User: The target is an archaeal transcription regulator PadR N-terminal domain-containing protein.

Target sequence: MDNLSIKILKHLKKHENEDTYQIIVDLGFSAKTGGKIRYRLRKLEVEKYIKKSGKLSGGYGKSKRFFIWNITQKGRNILKK

Starting antibody Fv, numbered sequentially along each chain: VH: QVQLVQSGAEVKKPGSSVKVSCKASGGDFSNRVISWVRQAPGQGLEWMGSILPVFGDTNYAQKFQGRVTITADESTSTAYMELSSLRSEDTAVYYCARIRTFAMAHWGQGTLVTVSS VL: DIQMTQSPSSVSASVGDRVTITCRASQGIDLGLNWYQQKPGKAPKLLIYAANFLQSGVPSRFSGSGSGTDFTLTISSLQPEDFATYYCQQIKLPPTFGQGTKVEIK

All structures and binding effects here are computed, not measured in experiments.

What does heavy-chain F102L/light-chain D30W do?

Model: This mutant underperforms the starting design in silico. In that parent, heavy-chain F102 in CDR-H3 packs against target L56, G59, Y60 and F66, while light-chain D30 in CDR-L1 hydrogen-bonds to target S57. The mutant has no reliably predicted pose, so its contacts cannot be read, and neither mutation can be singled out.

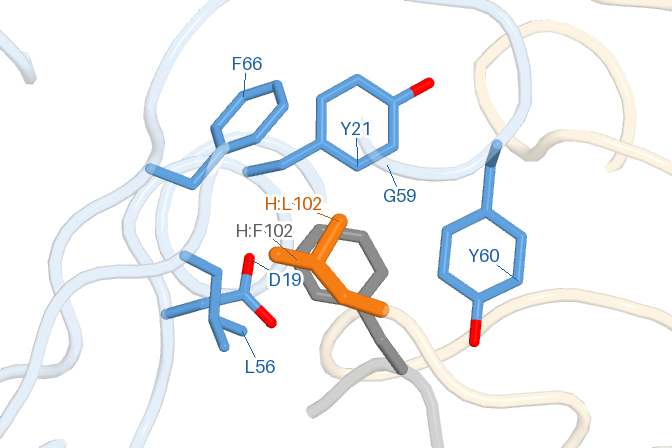
Heavy-chain F102L near target L56, Y60 and F66, with the old side chain gray, the new one orange and target residues blue. Dashes in these pictures mark polar contacts in a single prediction; a bond that most other predictions lack is treated as absent in the text.

User: What about light-chain L31Q?

Model: Predicted binding is improved, and this mutant becomes the parent. The CDR-L1 leucine only grazes target G54, K55 and L56, whereas glutamine packs against G54 and hydrogen-bonds to the K55 backbone. An amide probably suits this strand because it can pair with exposed backbone groups. Contacts around target Y60 also shift, with light-chain I91 and P95 gaining contacts and heavy-chain V33 losing one.

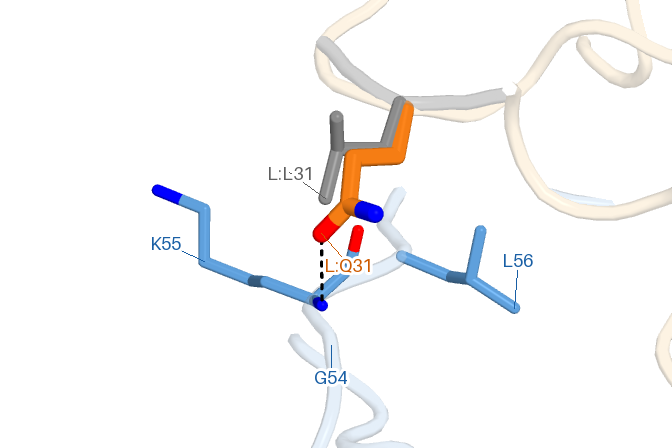
Light-chain L31Q beside target G54, K55 and L56.

User: How does heavy-chain F102M compare with the new parent?

Model: Predicted binding is essentially unchanged, so the parent stays. Methionine keeps the phenylalanine's packing against target Y21, L56, G59, Y60 and F66, missing only D19. A long, flexible hydrophobic side chain apparently fills this site about as well as a ring.

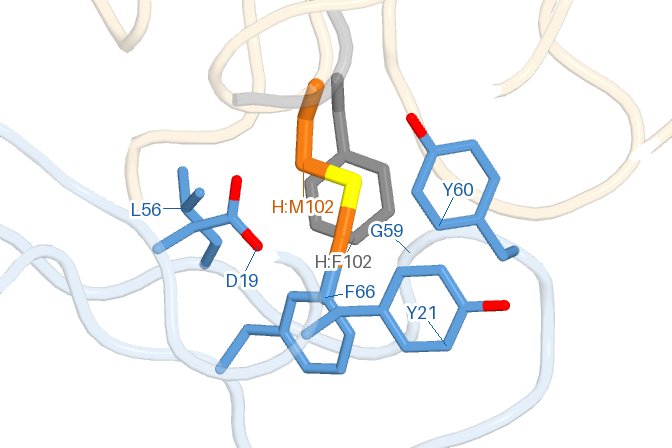
Heavy-chain F102M among target Y21, L56, Y60 and F66.

User: And light-chain L93F?

Model: The modelled interaction gets stronger, and L93F is carried forward. In CDR-L3, leucine touches target Y60 and G61, while phenylalanine touches only G61, so the contacts alone do not explain the gain. Possibly a flat ring lies well against the backbone that glycine leaves exposed.

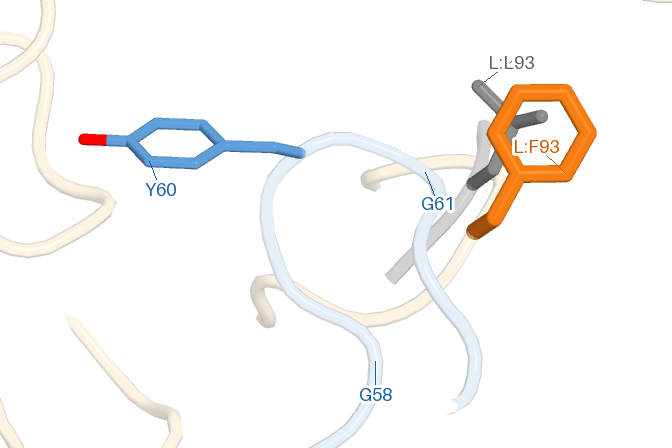
Light-chain L93F near target G58, Y60 and G61.

User: What happens with heavy-chain I99P?

Model: It is far inferior by the score. Isoleucine packs against target Y60, but proline finds no lasting contact. Light-chain Y49 also loses its hydrogen bond to target N17, and light-chain F53 loses target I68. Proline restricts the backbone, so it may reshape CDR-H3 and disturb the neighboring light chain.

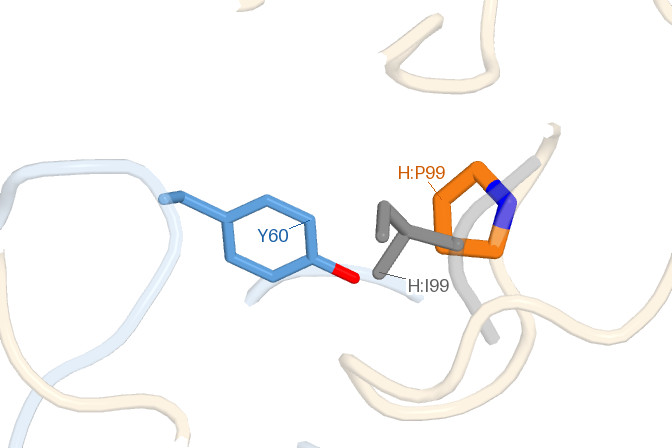
Heavy-chain I99P beside target Y60.

User: How does heavy-chain D28G/light-chain F93L fare?

Model: Predicted binding is reduced. Glycine in CDR-H1 removes a negative charge close to target D26 and makes no stable contact itself. Leucine regains target Y60 alongside G61, but heavy-chain N59 loses its hydrogen bond to the Y60 backbone. Undoing the favorable L93F plausibly contributes, and the effect of D28G alone is unknown.

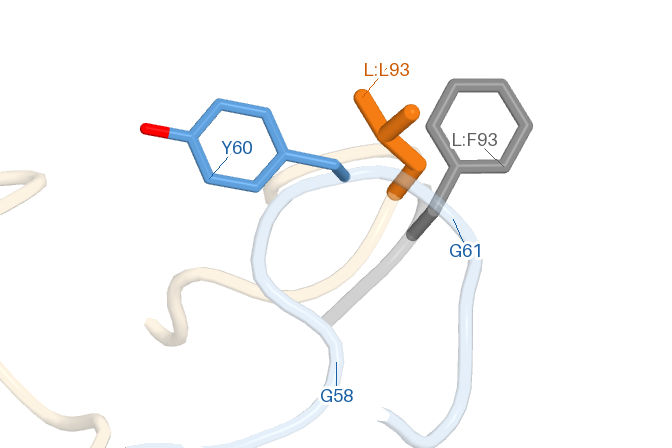
Light-chain F93L near target G58, Y60 and G61.

User: What if the mutation is light-chain F93I?

Model: This underperforms the parent in silico. Isoleucine still touches target G61, but heavy-chain N59 again loses its bond to the target Y60 backbone, and heavy-chain F102 loses target Y21. Phenylalanine is favored over both aliphatic residues, suggesting that shape matters here beyond hydrophobicity.

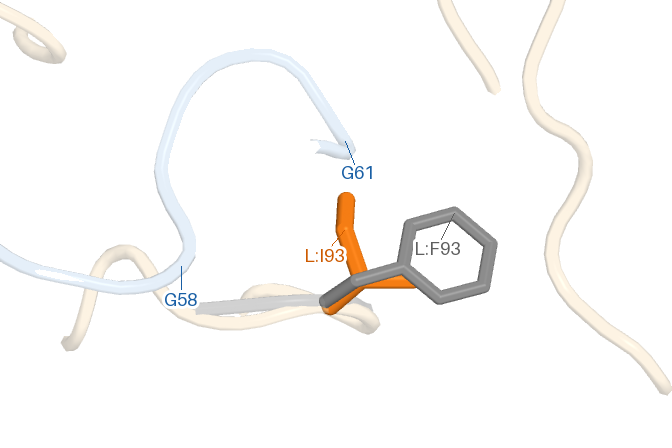
Light-chain F93I near target G58 and G61.

User: What comes of heavy-chain F102L/light-chain G32D?

Model: The modelled interaction gets much weaker. Leucine keeps target L56, G59 and Y60 but loses D19, Y21 and F66. In CDR-L1, where glycine barely reaches target L56, aspartate packs against L56 and S57 and hydrogen-bonds to S57. Meanwhile, light-chain Q31 loses its bond to the target K55 backbone, and light-chain I91 loses L56. An underfilled hydrophobic site or a crowded CDR-L1 could each outweigh the new bonds.

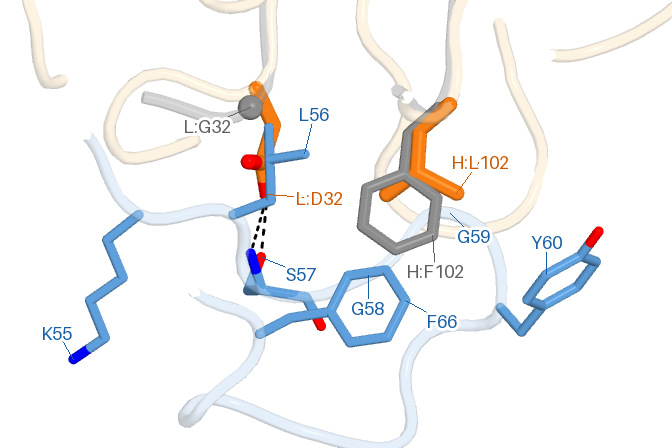
Heavy-chain F102L/light-chain G32D around target L56, S57, Y60 and F66.

User: And light-chain F53W/I91W?

Model: Predicted binding is sharply reduced. Tryptophan in CDR-L2 keeps the same target partners as F53, namely N17, S53 and I68. In CDR-L3, I91 packs against target L56 and G59, while its replacement only brushes G58 and G59. Poor fit of the bulky ring at 91 is a plausible cause, though neither mutation is seen alone.

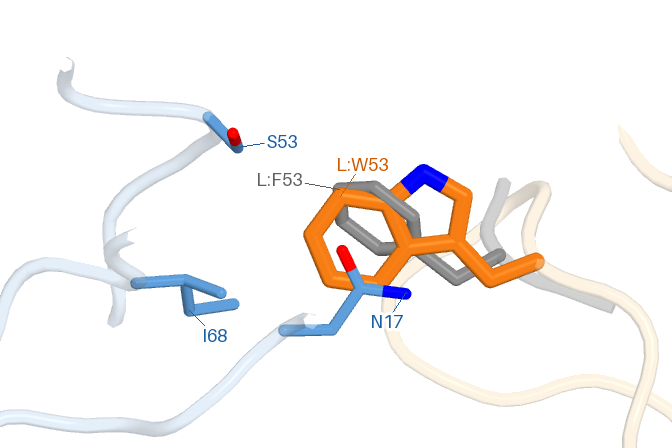
Light-chain F53W beside target N17, S53 and I68.

User: What does heavy-chain T101S do?

Model: It is inferior by the score. This CDR-H3 threonine hydrogen-bonds to the target N17 backbone and packs against target I68, whereas serine only skims target E18, D19, Q22 and L56. Light-chain Y49 loses its bond to N17 too. Threonine's methyl group probably supplies packing and helps orient the hydroxyl.

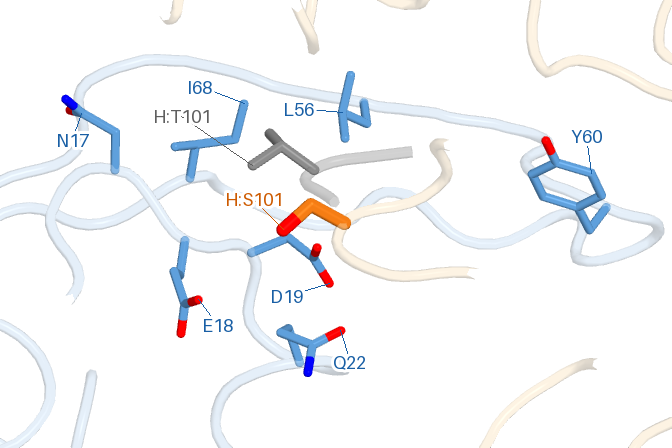
Heavy-chain T101S near target N17, D19 and I68.

User: How about light-chain Y49K/F53I?

Model: The modelled interaction weakens. Y49, a framework residue, packs against target N17 and hydrogen-bonds to it, but lysine hardly reaches it. Isoleucine at 53 keeps target N17 and I68 and loses target S53. The two rings may cover this patch better, although their separate contributions are unresolved.

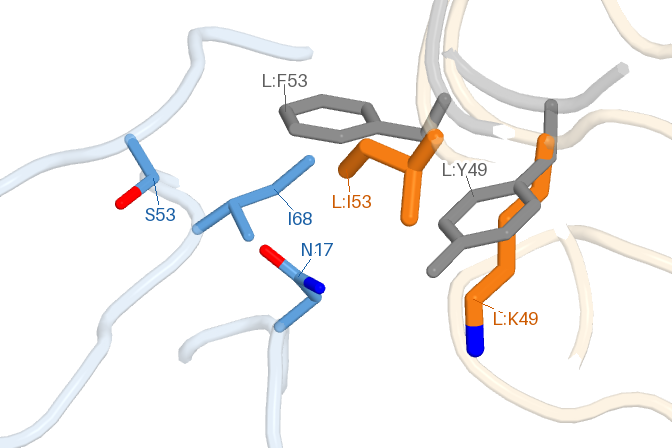
Light-chain Y49K/F53I beside target N17, S53 and I68.

User: What is the result of heavy-chain F55R?

Model: The mutant underperforms in silico. Phenylalanine in CDR-H2 packs against target S30, while arginine makes only glancing contact with target A31 and K32. Heavy-chain N31 and R32 also shift away from target Q22. The loss of ring packing and a positive charge near target K32 may both count against it.

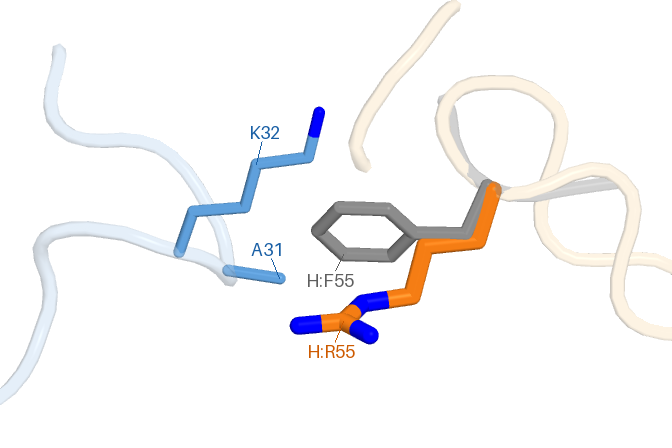
Heavy-chain F55R near target A31 and K32, with the old binder overlaid on the new pose.

User: And heavy-chain R32K?

Model: Predicted binding is reduced. Both residues form a salt bridge from CDR-H1 to target D26, but only arginine also packs against target Q22. Its broad guanidinium group seems to offer something that charge alone does not.

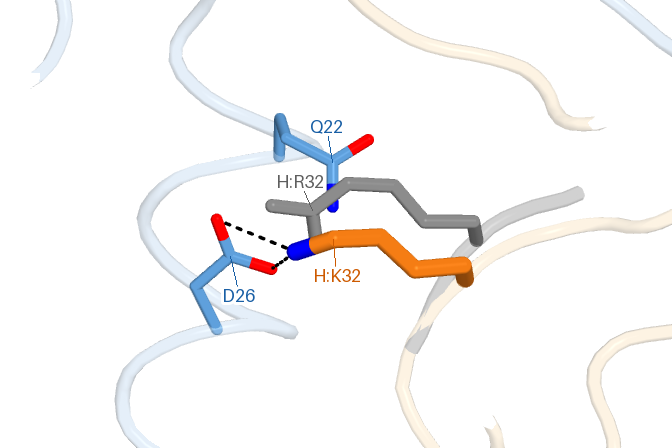
Heavy-chain R32K beside target Q22 and D26.

User: How does heavy-chain L52K do?

Model: By the score, it is inferior to the parent. This CDR-H2 leucine packs against V25 on a target helix, whereas lysine loses V25 and just grazes target Y21. The CDR-H1 contacts along that helix also rearrange. A charged side chain is probably a poor match for the nonpolar valine.

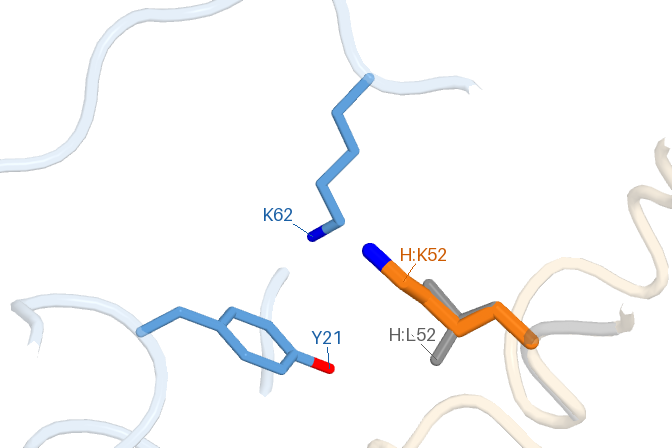
Heavy-chain L52K near target Y21 and K62, with the old binder overlaid on the new pose.

User: What about heavy-chain N31S/I99P?

Model: It underperforms by a wide margin in silico. Serine in CDR-H1 keeps asparagine's contacts with target Q22 and V25 and adds a hydrogen bond to target D26. Proline this time retains packing against target Y60, yet light-chain Y49 and F53 lose the same contacts as with I99P alone. That points to proline as the likely cause, through loop shape more than through lost Y60 contact.

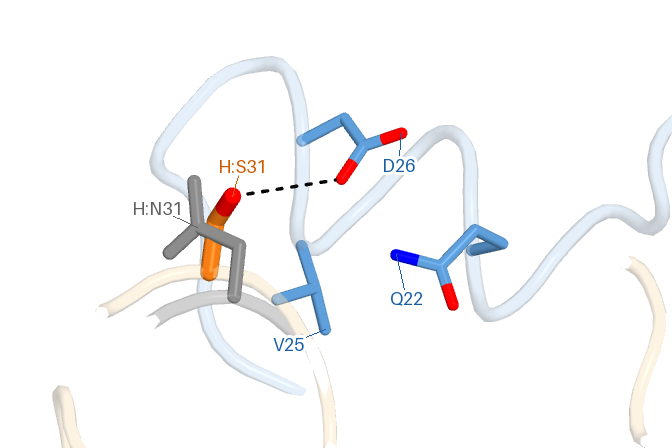
Heavy-chain N31S beside target Q22, V25 and D26.

User: What happens with heavy-chain R100K/F102R?

Model: The modelled interaction becomes far weaker. In CDR-H3, R100 hydrogen-bonds to the target E16 backbone, while lysine holds no consistent contact. Arginine at 102 keeps target L56, Y60 and F66 and bonds to the G58 backbone, but loses D19, Y21 and G59. Placing a charge among hydrophobic residues is probably costly, though the lost E16 bond may matter too.

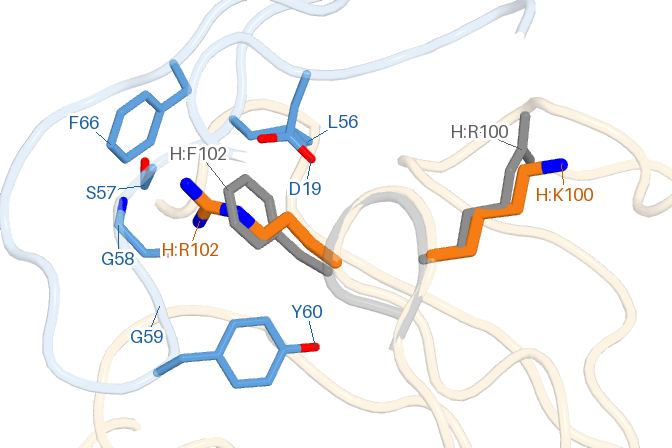
Heavy-chain R100K/F102R around target L56, G58, Y60 and F66.

User: And light-chain D30N?

Model: Predicted binding is greatly reduced. Asparagine keeps the hydrogen bond to target S57, and the only contact lost is between heavy-chain R100 and the target E16 backbone, which hardly explains so large a drop. With target K55 and R65 nearby, the aspartate's negative charge may be what matters.

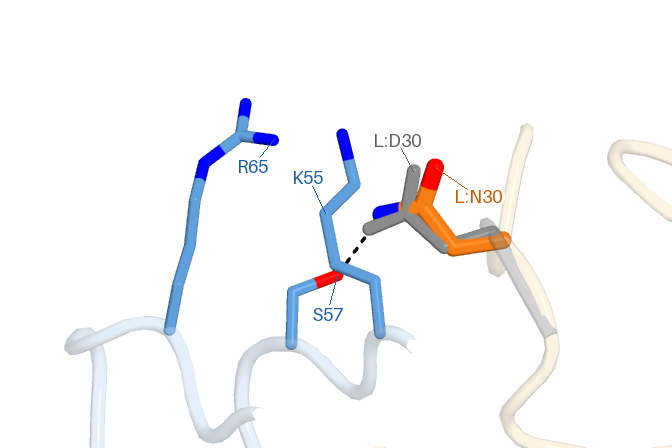
Light-chain D30N near target K55, S57 and R65.

User: How does heavy-chain F55W/light-chain K92A fare?

Model: It outperforms the parent in silico and replaces it. Where phenylalanine packs only against target S30, tryptophan reaches Y21, I24, V25, S30 and A31. Alanine in CDR-L3 gives up lysine's packing against target S57, and elsewhere heavy-chain D57 gains a salt bridge to target K62. Broader hydrophobic coverage is an appealing explanation, but removing a positive charge near a basic stretch of the target could also help, and the two effects are not separated.

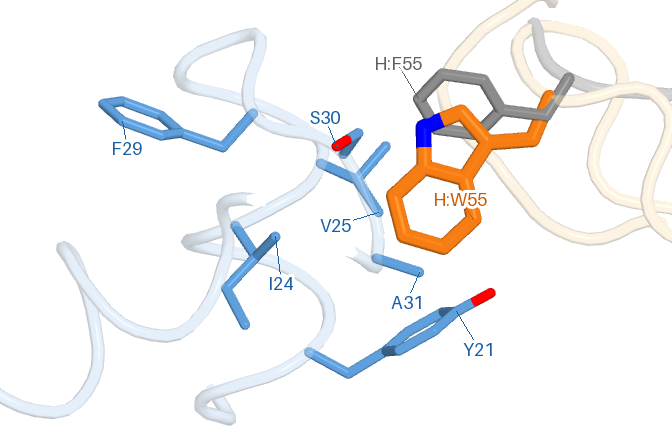
Heavy-chain F55W against target Y21, I24, V25, S30 and A31.

User: Which design is best overall?

Model: That mutant, carrying heavy-chain F55W and light-chain L31Q/K92A/L93F. It is far superior to the starting design by the score, and its interface is confidently predicted.

Its sequence is: VH: QVQLVQSGAEVKKPGSSVKVSCKASGGDFSNRVISWVRQAPGQGLEWMGSILPVWGDTNYAQKFQGRVTITADESTSTAYMELSSLRSEDTAVYYCARIRTFAMAHWGQGTLVTVSS VL: DIQMTQSPSSVSASVGDRVTITCRASQGIDQGLNWYQQKPGKAPKLLIYAANFLQSGVPSRFSGSGSGTDFTLTISSLQPEDFATYYCQQIAFPPTFGQGTKVEIK

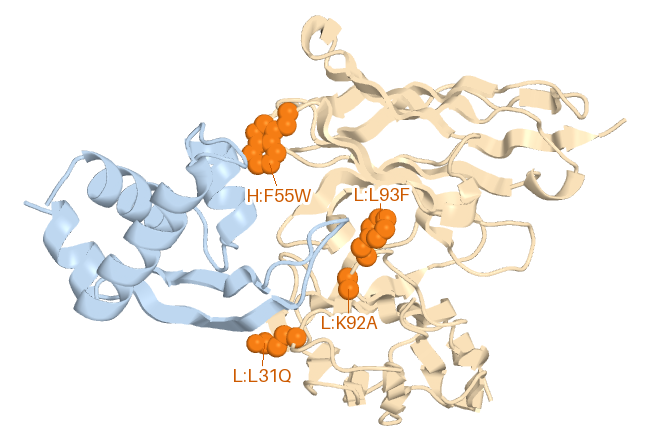
The final complex, with the target pale blue, the binder pale orange and side chains that differ from the start as orange spheres.

User: What does this target want from a binder?

Model: At the center, the predictions favor phenylalanine or methionine at heavy-chain 102, against target Y21, L56, Y60 and F66, supported by heavy-chain I99 and T101. Along the target helix, they favor heavy-chain R32 for target D26, hydrophobic heavy-chain L52 for target V25, and an aromatic at heavy-chain 55, with tryptophan seen only alongside light-chain K92A.

On the light chain, they favor a negative charge at 30, which pairs with target K55 in the final model, glutamine at 31 for the K55 backbone, and phenylalanine at 93 against target G61. Keeping light-chain Y49 and F53 over target N17, and I91 against target L56, also looks preferable, though that evidence comes from paired mutations.

The predictions disfavor proline at heavy-chain 99, lysine at heavy-chain 52, arginine at heavy-chain 55 and loss of the charge at light-chain 30. Even conservative mutations such as heavy-chain R32K and T101S reduce predicted binding, so side-chain shape appears to matter along with chemical class.